# Sizing up nanobody variants against a Chloroflexota UPF0102 protein

The starting design is a 118-residue nanobody that sits against a helix and a nearby loop of UPF0102 protein B6I35_08590, from Chloroflexota. Every structure and outcome here is a computed prediction, untested by experiment.

Target: MSKSRKGLGRLGEELAARKLEAMGYHIHERNWRCPLGEVDIVAKDGDVLAFVEVKTRRGRQFGTPEEAITPAKQTKLIDLAATYVQENDWPGDWRIDVAAVELTSGGKLLRLNIIKNAVGEC

Starting binder: EVQLVESGGGLVQPGRSLTLSCAASGFPVSENLMGWYRQAPGKQRELVAAIIGGYTEYADSVKGRFTISRDNAKNSIYLQMNSLRPEDTALYYCAALIISPYDDYEYWGQGTQVTVSS

Modelled complex:
Amino acid sequence: MSKSRKGLGRLGEELAARKLEAMGYHIHERNWRCPLGEVDIVAKDGDVLAFVEVKTRRGRQFGTPEEAITPAKQTKLIDLAATYVQENDWPGDWRIDVAAVELTSGGKLLRLNIIKNAVGEC
Amino acid sequence: EVQLVESGGGLVQPGRSLTLSCAASGFPVSENLMGWYRQAPGKQRELVAAIIGGYTEYADSVKGRFTISRDNAKNSIYLQMNSLRPEDTALYYCAALIISPYDDYEYWGQGTQVTVSS
């Protein structure tokens, strides 16, 4: 068991979870782990299972959090999602979403946005 | 319609304690980001403590001395301030970020003064 998440990441994940719920998602998992890695949030959006990567930044910056997802990370997220789907015998559609969280250096929320279908070959 | 009403401020001696209260109306404190901020004369407003879900966060300067808590039945948050120092003197604000499907809305109370002086 790890208590090693940075405080910024924990705050970002709580904000993302609340936003997803406000948008009508139903949260199934937080910090789901398997030998390949970790998925921040697993949630249903209607009949679609969404795997949500939370990207949190503090301070001023150029670009958006979703622009920082490397091809390697994208492949990793796809592999993690496929593993979850297989382990749970999920018969429906799934996708990968990004929750973009931007905070000031003092912790004030600047942006909280959910980007649906942000990763994938479809 | 959204209101945040702070209370509990006052003049106290260094080393003493105070409890600040913030009564919220128009939204549930349990579902939103709640926090305490402070602004000393000539300084920018800064975060003191925040609470959302099971997560709490504190400014480094107050860790171990201040505790934020939430009472969902009273729709209120509190700030327990122990071992007060002169540098804790400030106007303390209750704040809420109300998260919605489209926009997020920021609300502030009027503030309650805390003065730490002998």
């Amino acid at each position: 068991m790890s208590k090693s998440r940075k405080g910024l990441g924990r705050l970002g994940e709580e904000l993302a979870a609340r936003k997803l719920e406000a948008m009508g998602y139903h949260i199934h998992e937080r910090n789901w782990r398997c030998p390949l890695g970790e998925v921040d949030i697993v949630a249903k959006d209607g009949d679609v299972l969404a795997f949500v990567e939370v990207k949190t930044r503090r301070g001023r910056q150029f670009g958006t959090p979703e622009e920082a997802i490397t091809p390697a990370k994208q492949t990793k997220l796809i592999d993690l999602a496929a593993t979850y789907v297989q382990e749970n015998d999920w018969p429906g559609d799934w996708r990968i979403d990004v929750a973009a969280v931007e905070l000031t250096s003092g912790g004030k929320l600047l942006r909280l946005n959910i980007i649906k279908n942000a990763v994938g070959e479809c | 319609e959204v209101q945040l009403v702070e209370s509990g401020g006052g003049l106290v001696q260094p080393g003493r304690s105070l409890t600040l209260s913030c009564a919220a109306s128009g939204f549930p404190v349990s579902e939103n980001l709640m926090g305490w901020y402070r602004q000393a004369p000539g300084k920018q407003r800064e975060l003191v403590a925040a609470i959302i879900g099971g997560y709490t966060e504190y400014a480094d300067s107050v860790k171990g001395r201040f505790t934020i808590s939430r009472d969902n039945a009273k729709n209120s948050i509190y700030l327990q301030m122990n071992s007060l120092r002169p540098e804790d003197t400030a106007l303390y604000y209750c704040a809420a970020l109300i998260i919605s499907p489209y926009d997020d809305y920021e609300y502030w109370g009027q503030g309650t003064q805390v003065t730490v002086s002998s």

Numbering runs sequentially along each chain, without an antibody scheme. The binder's L33 in CDR1, with I52 and Y55 in CDR2, covers the target helix around R10, L11, E14 and L15. Further along, CDR3 residues I99, S100 and D104 gather around target K19. The binder's L97 and E106, also in CDR3, meet the target loop at L109 and K108, respectively.

Each variant is built from and compared with the best design so far, called the parent.

## 1. G53->Y + Y102->G

G53->Y + Y102->G in the binder is predicted to strengthen binding. In CDR2, G53 hardly reaches target E14, whereas tyrosine rests against it and hydrogen-bonds to target R18. In CDR3, G102 replaces a glancing contact with a backbone hydrogen bond to target K19.

The binder also shifts, bringing L33 and framework residue Y37 onto target L109. Neither edit can take sole credit, and both carry forward.

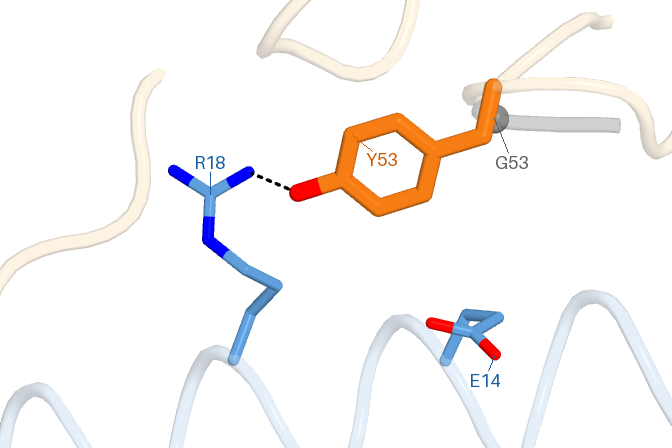
G53->Y beside target E14 and R18 (blue), with the old side chain gray, the new one orange and the old binder overlaid on the new pose. Throughout, dashed lines are the polar contacts of just the one model drawn; the text goes by what most predictions agree on, which may be fewer bonds.

## 2. I99->Q + E106->N

The I99->Q + E106->N variant is expected to lose a great deal of affinity. In the parent, I99 lies against target R18 and K19, while E106 contacts target K108 and hydrogen-bonds to the backbone of target L109. The variant has no reliable pose. Losing a hydrophobic side chain, a negative charge or both may be responsible, and the parent stays.

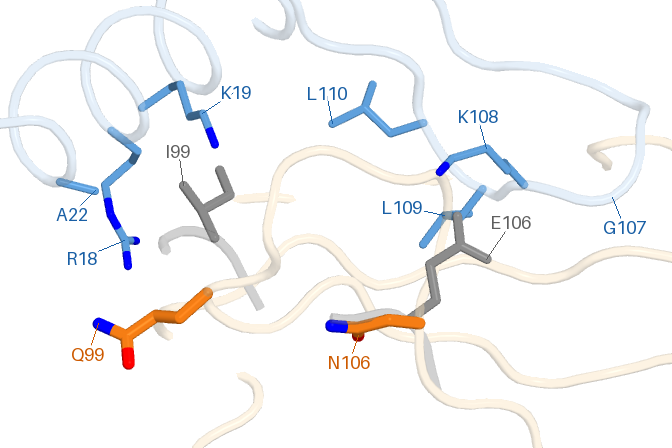
I99->Q + E106->N overlaid on the parent's pose, near target R18, K19, K108 and L109.

## 3. Y53->R + S100->T

After Y53->R + S100->T, the binder is predicted to bind tighter. R53 forms salt bridges with target E14 and E21, which plausibly outweigh its closeness to the positive target R18. T100 keeps serine's backbone hydrogen bond to target K19, and the binder's E31 gains a salt bridge with target R18. This variant becomes the parent.

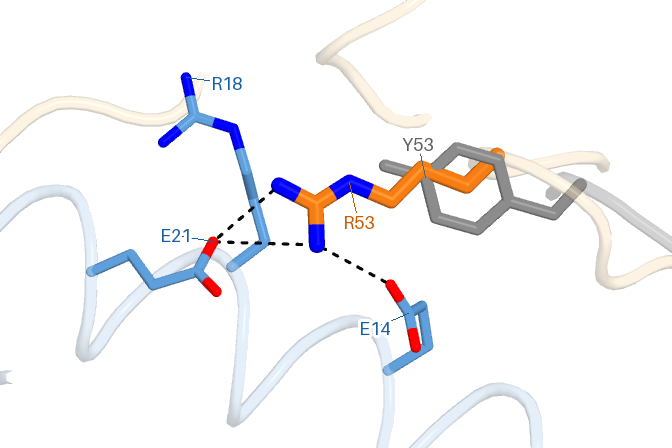
Y53->R among target E14, R18 and E21.

## 4. L33->M + I52->E

The model suggests that L33->M + I52->E leaves affinity far lower than before. The parent's I52 nestles among target L11, E14, L15 and R18, and glutamate trades that packing for a salt bridge with R18. M33 keeps target L15 but exchanges target L110 for L11, and the binder moves. A charge may fit poorly in this partly greasy patch, though either edit could be at fault. Both are dropped.

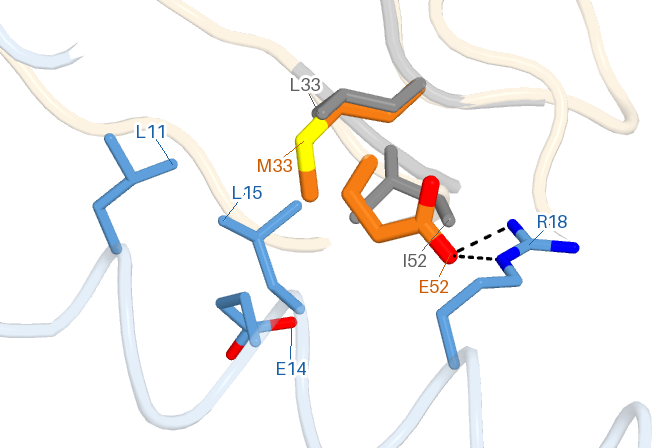
L33->M + I52->E near target L11, E14, L15 and R18, with the old binder overlaid on the new pose.

## 5. I99->D

Basically, I99->D pushes predicted binding sharply downward, and the parent stands. Isoleucine packs against target R18 and K19, but with aspartate the binder cannot be placed with confidence. An acid might look like a natural partner for these basic residues. However, arginine and lysine also have long hydrocarbon stems, and covering those is probably what matters here.

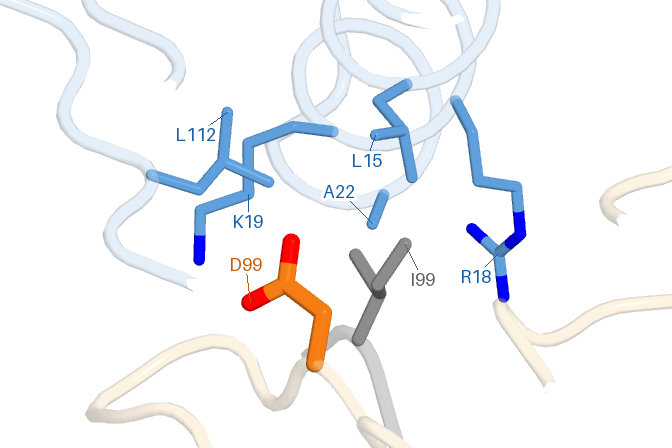
I99->D overlaid on the parent's pose, near target L15, R18 and K19.

## 6. Y55->F

Y55->F in the binder leaves predicted binding about as it is. Tyrosine lies against target R10, L11 and E14, while phenylalanine keeps only the E14 contact. The hydroxyl seems to contribute little, and the parent is unchanged.

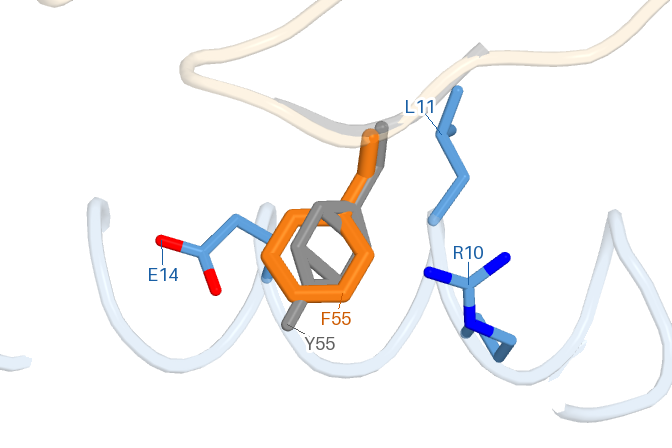
Y55->F beside target R10, L11 and E14.

## 7. I52->F + T100->S

The I52->F + T100->S variant is expected to roughly keep the parent's affinity. F52 covers the same target residues as isoleucine, and S100 retains the backbone bond to target K19. The binder's E31 loses its hold on target R18, while E57 gains a hydrogen bond to the backbone of target L8. Position 52 appears to tolerate a larger hydrophobic residue, but neither edit is kept.

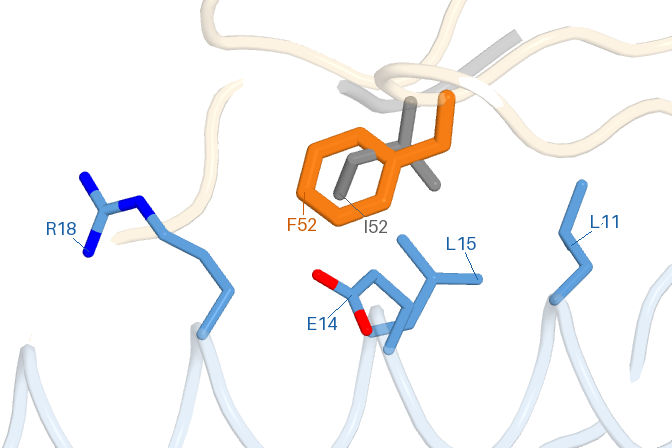
I52->F against target L11, E14, L15 and R18.

## 8. Y55->F + D104->A

After Y55->F + D104->A, the binder is predicted to bind more loosely. F55 keeps tyrosine's neighbors this time, but A104 gives up the salt bridge with target K19 and only grazes target L109. The binder shifts, losing some packing on the target loop. Since Y55->F alone changes little, the missing acid is the likelier cause. The parent remains.

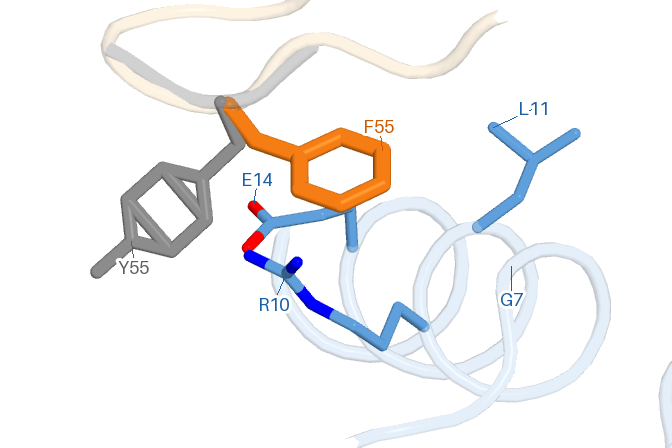
Y55->F near target G7, R10, L11 and E14, with the old binder overlaid on the new pose.

## 9. E31->I + T100->S

The model suggests that E31->I + T100->S lowers affinity. In CDR1, I31 keeps the backbone hydrogen bond to target R18 and packs against it, but cannot form glutamate's salt bridge. S100 still bonds to target K19. The lost charge pair is a plausible explanation, although E31->I is not tested alone. Neither edit carries forward.

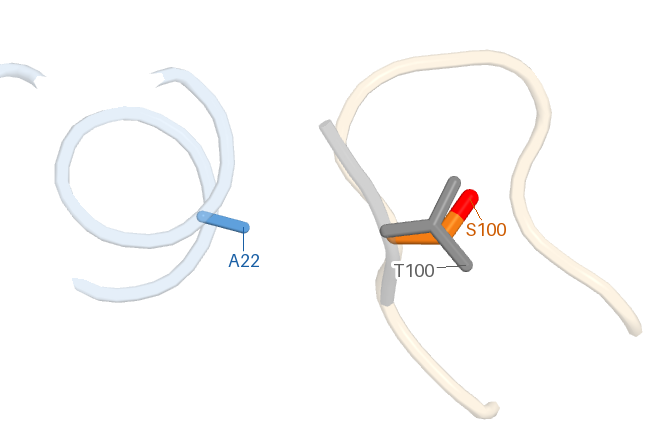
T100->S near target A22.

## 10. E106->D

Basically, E106->D makes little difference to predicted binding. The shorter acid still touches target K108 and L109 and hydrogen-bonds to the latter's backbone, so glutamate's extra reach seems unnecessary. The parent keeps E106.

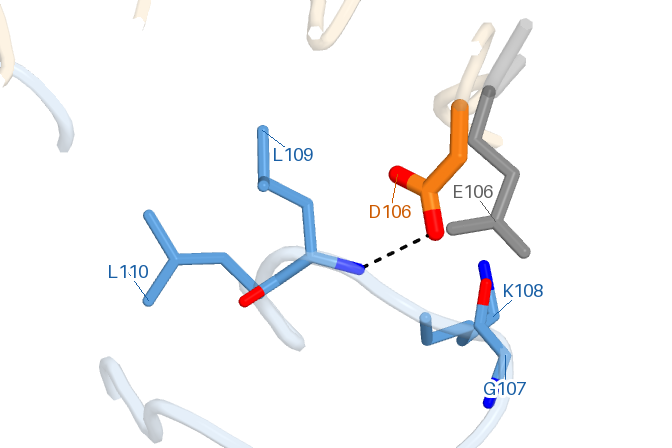
E106->D alongside target G107, K108, L109 and L110.

## 11. Y55->V

Y55->V in the binder is predicted to strengthen binding. Valine sits against target R10, L11 and E14 just as tyrosine does, so the contacts do not explain the gain. A compact, branched side chain may simply suit this part of CDR2. This variant is the new parent.

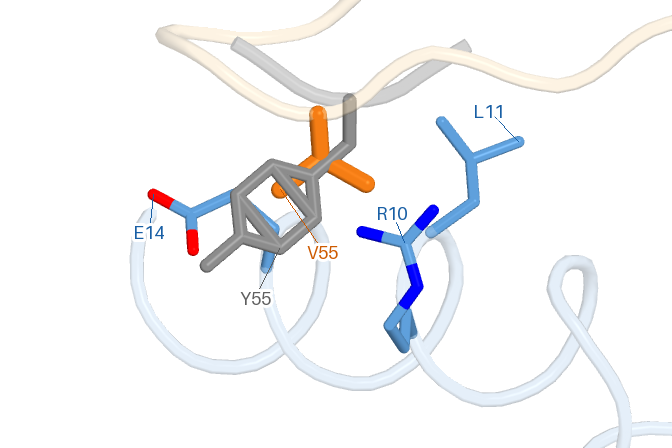
Y55->V beside target R10, L11 and E14.

## 12. I98->V

The I98->V variant is expected to keep about the same affinity. Neither side chain at this CDR3 position makes lasting contact with the target, which fits the indifference to trimming it. The edit is not retained.

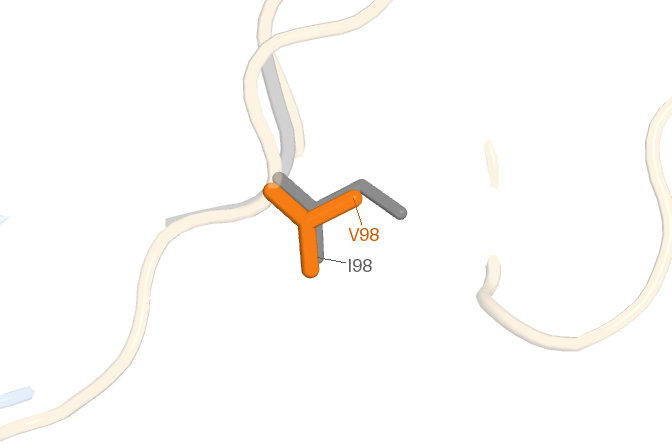
I98->V, with no target residue near enough to draw.

## 13. R53->G

After R53->G, the binder is predicted to hold the target more loosely. Glycine loses arginine's packing and its salt bridges with target E14 and E21, and merely brushes target R18. This single edit suggests that arginine is worth having despite the nearby positive charges of target R18 and R30. R53 stays.

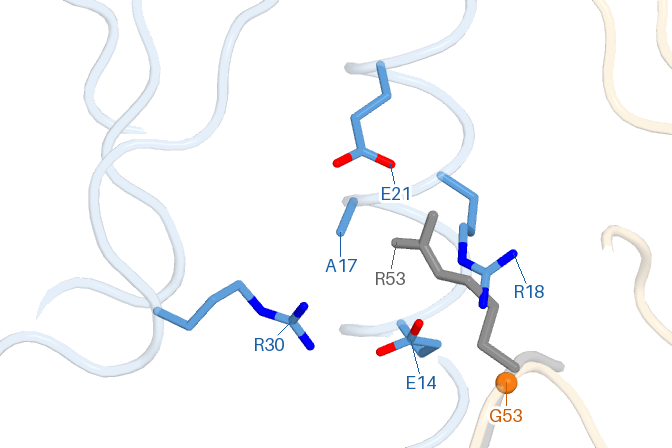
R53->G near target E14, R18, E21 and R30.

## 14. I52->H + L97->Q

The model suggests that I52->H + L97->Q leaves affinity far below the parent's. I52 normally packs against the target helix and L97 against target L109, but the variant finds no dependable pose. Making both hydrophobic contacts more polar probably costs too much, though their shares cannot be separated. Both edits are discarded.

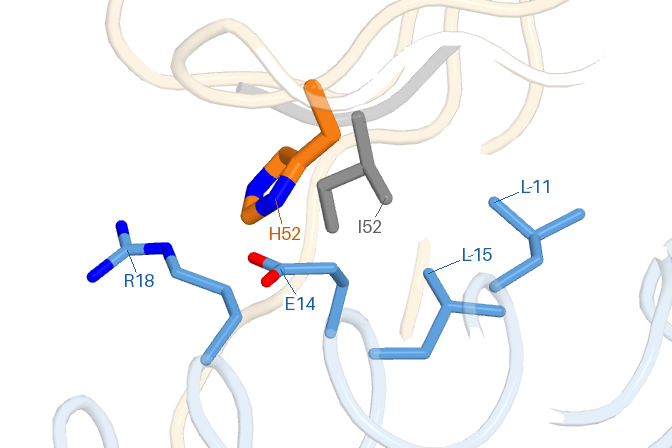
I52->H near target L11, E14, L15 and R18.

## 15. A96->D + G102->P

Basically, A96->D + G102->P sends predicted binding steeply downward. No convincing pose emerges, so the parent offers the only clues. Aspartate would add a charge where A96, in CDR3, skims the hydrophobic target L109. Proline would restrict the backbone where G102 bonds to target K19. Either could do the damage, and the parent is kept.

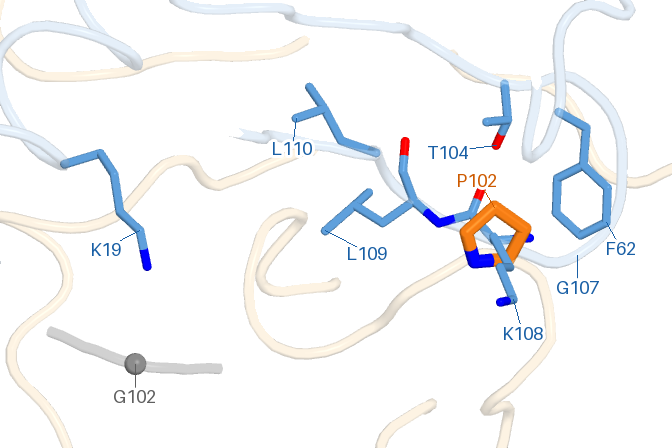
G102->P overlaid on the parent's pose, with target residues including K19, K108 and L109.

## 16. L33->G + G102->L

L33->G + G102->L in the binder is predicted to weaken binding greatly. G33 loses leucine's packing on target L110 and scarcely reaches target L15 and L109. L102 loses the backbone hydrogen bond to target K19. New contacts elsewhere apparently fail to compensate, and neither edit is adopted.

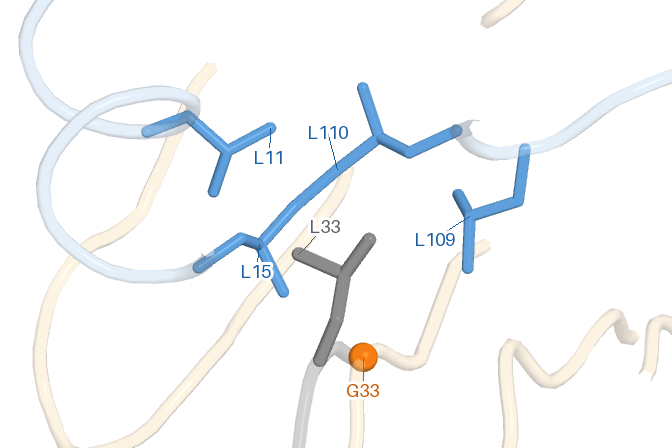
L33->G near target L11, L15, L109 and L110.

## What this target wants from a binder

The best design is variant 11, which differs from the start by G53->R + Y55->V + S100->T + Y102->G. It ranks far above the start in the predictions, and its interface is modelled with moderate confidence.

Final binder: EVQLVESGGGLVQPGRSLTLSCAASGFPVSENLMGWYRQAPGKQRELVAAIIRGVTEYADSVKGRFTISRDNAKNSIYLQMNSLRPEDTALYYCAALIITPGDDYEYWGQGTQVTVSS

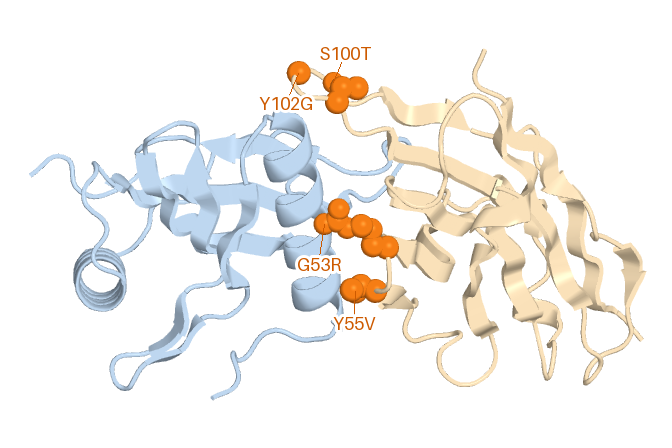
The final complex, with the target pale blue, the binder pale orange and side chains that differ from the start as orange spheres.

The predictions favor a hydrophobic center. The binder's I52 and I99 lie along the target helix, while its L33, Y37 and L97 cover target L109 and L110. Phenylalanine appears acceptable at binder position 52, and valine does better than either aromatic residue tried at 55.

Around that center, they favor matched charges: binder R53 for target E14 and E21, binder E31 for target R18, and binder D104 for target K19. Either acid serves at binder position 106. Backbone hydrogen bonds to target K19 come from serine or threonine at binder position 100 and glycine at 102.

The clearest thing to avoid is aspartate at binder position 99, however inviting its basic neighbors look. Paired edits also argue, less directly, against polar residues at binder positions 52 and 97, a charge at 96, removing the side chain at 33, and proline or leucine at 102.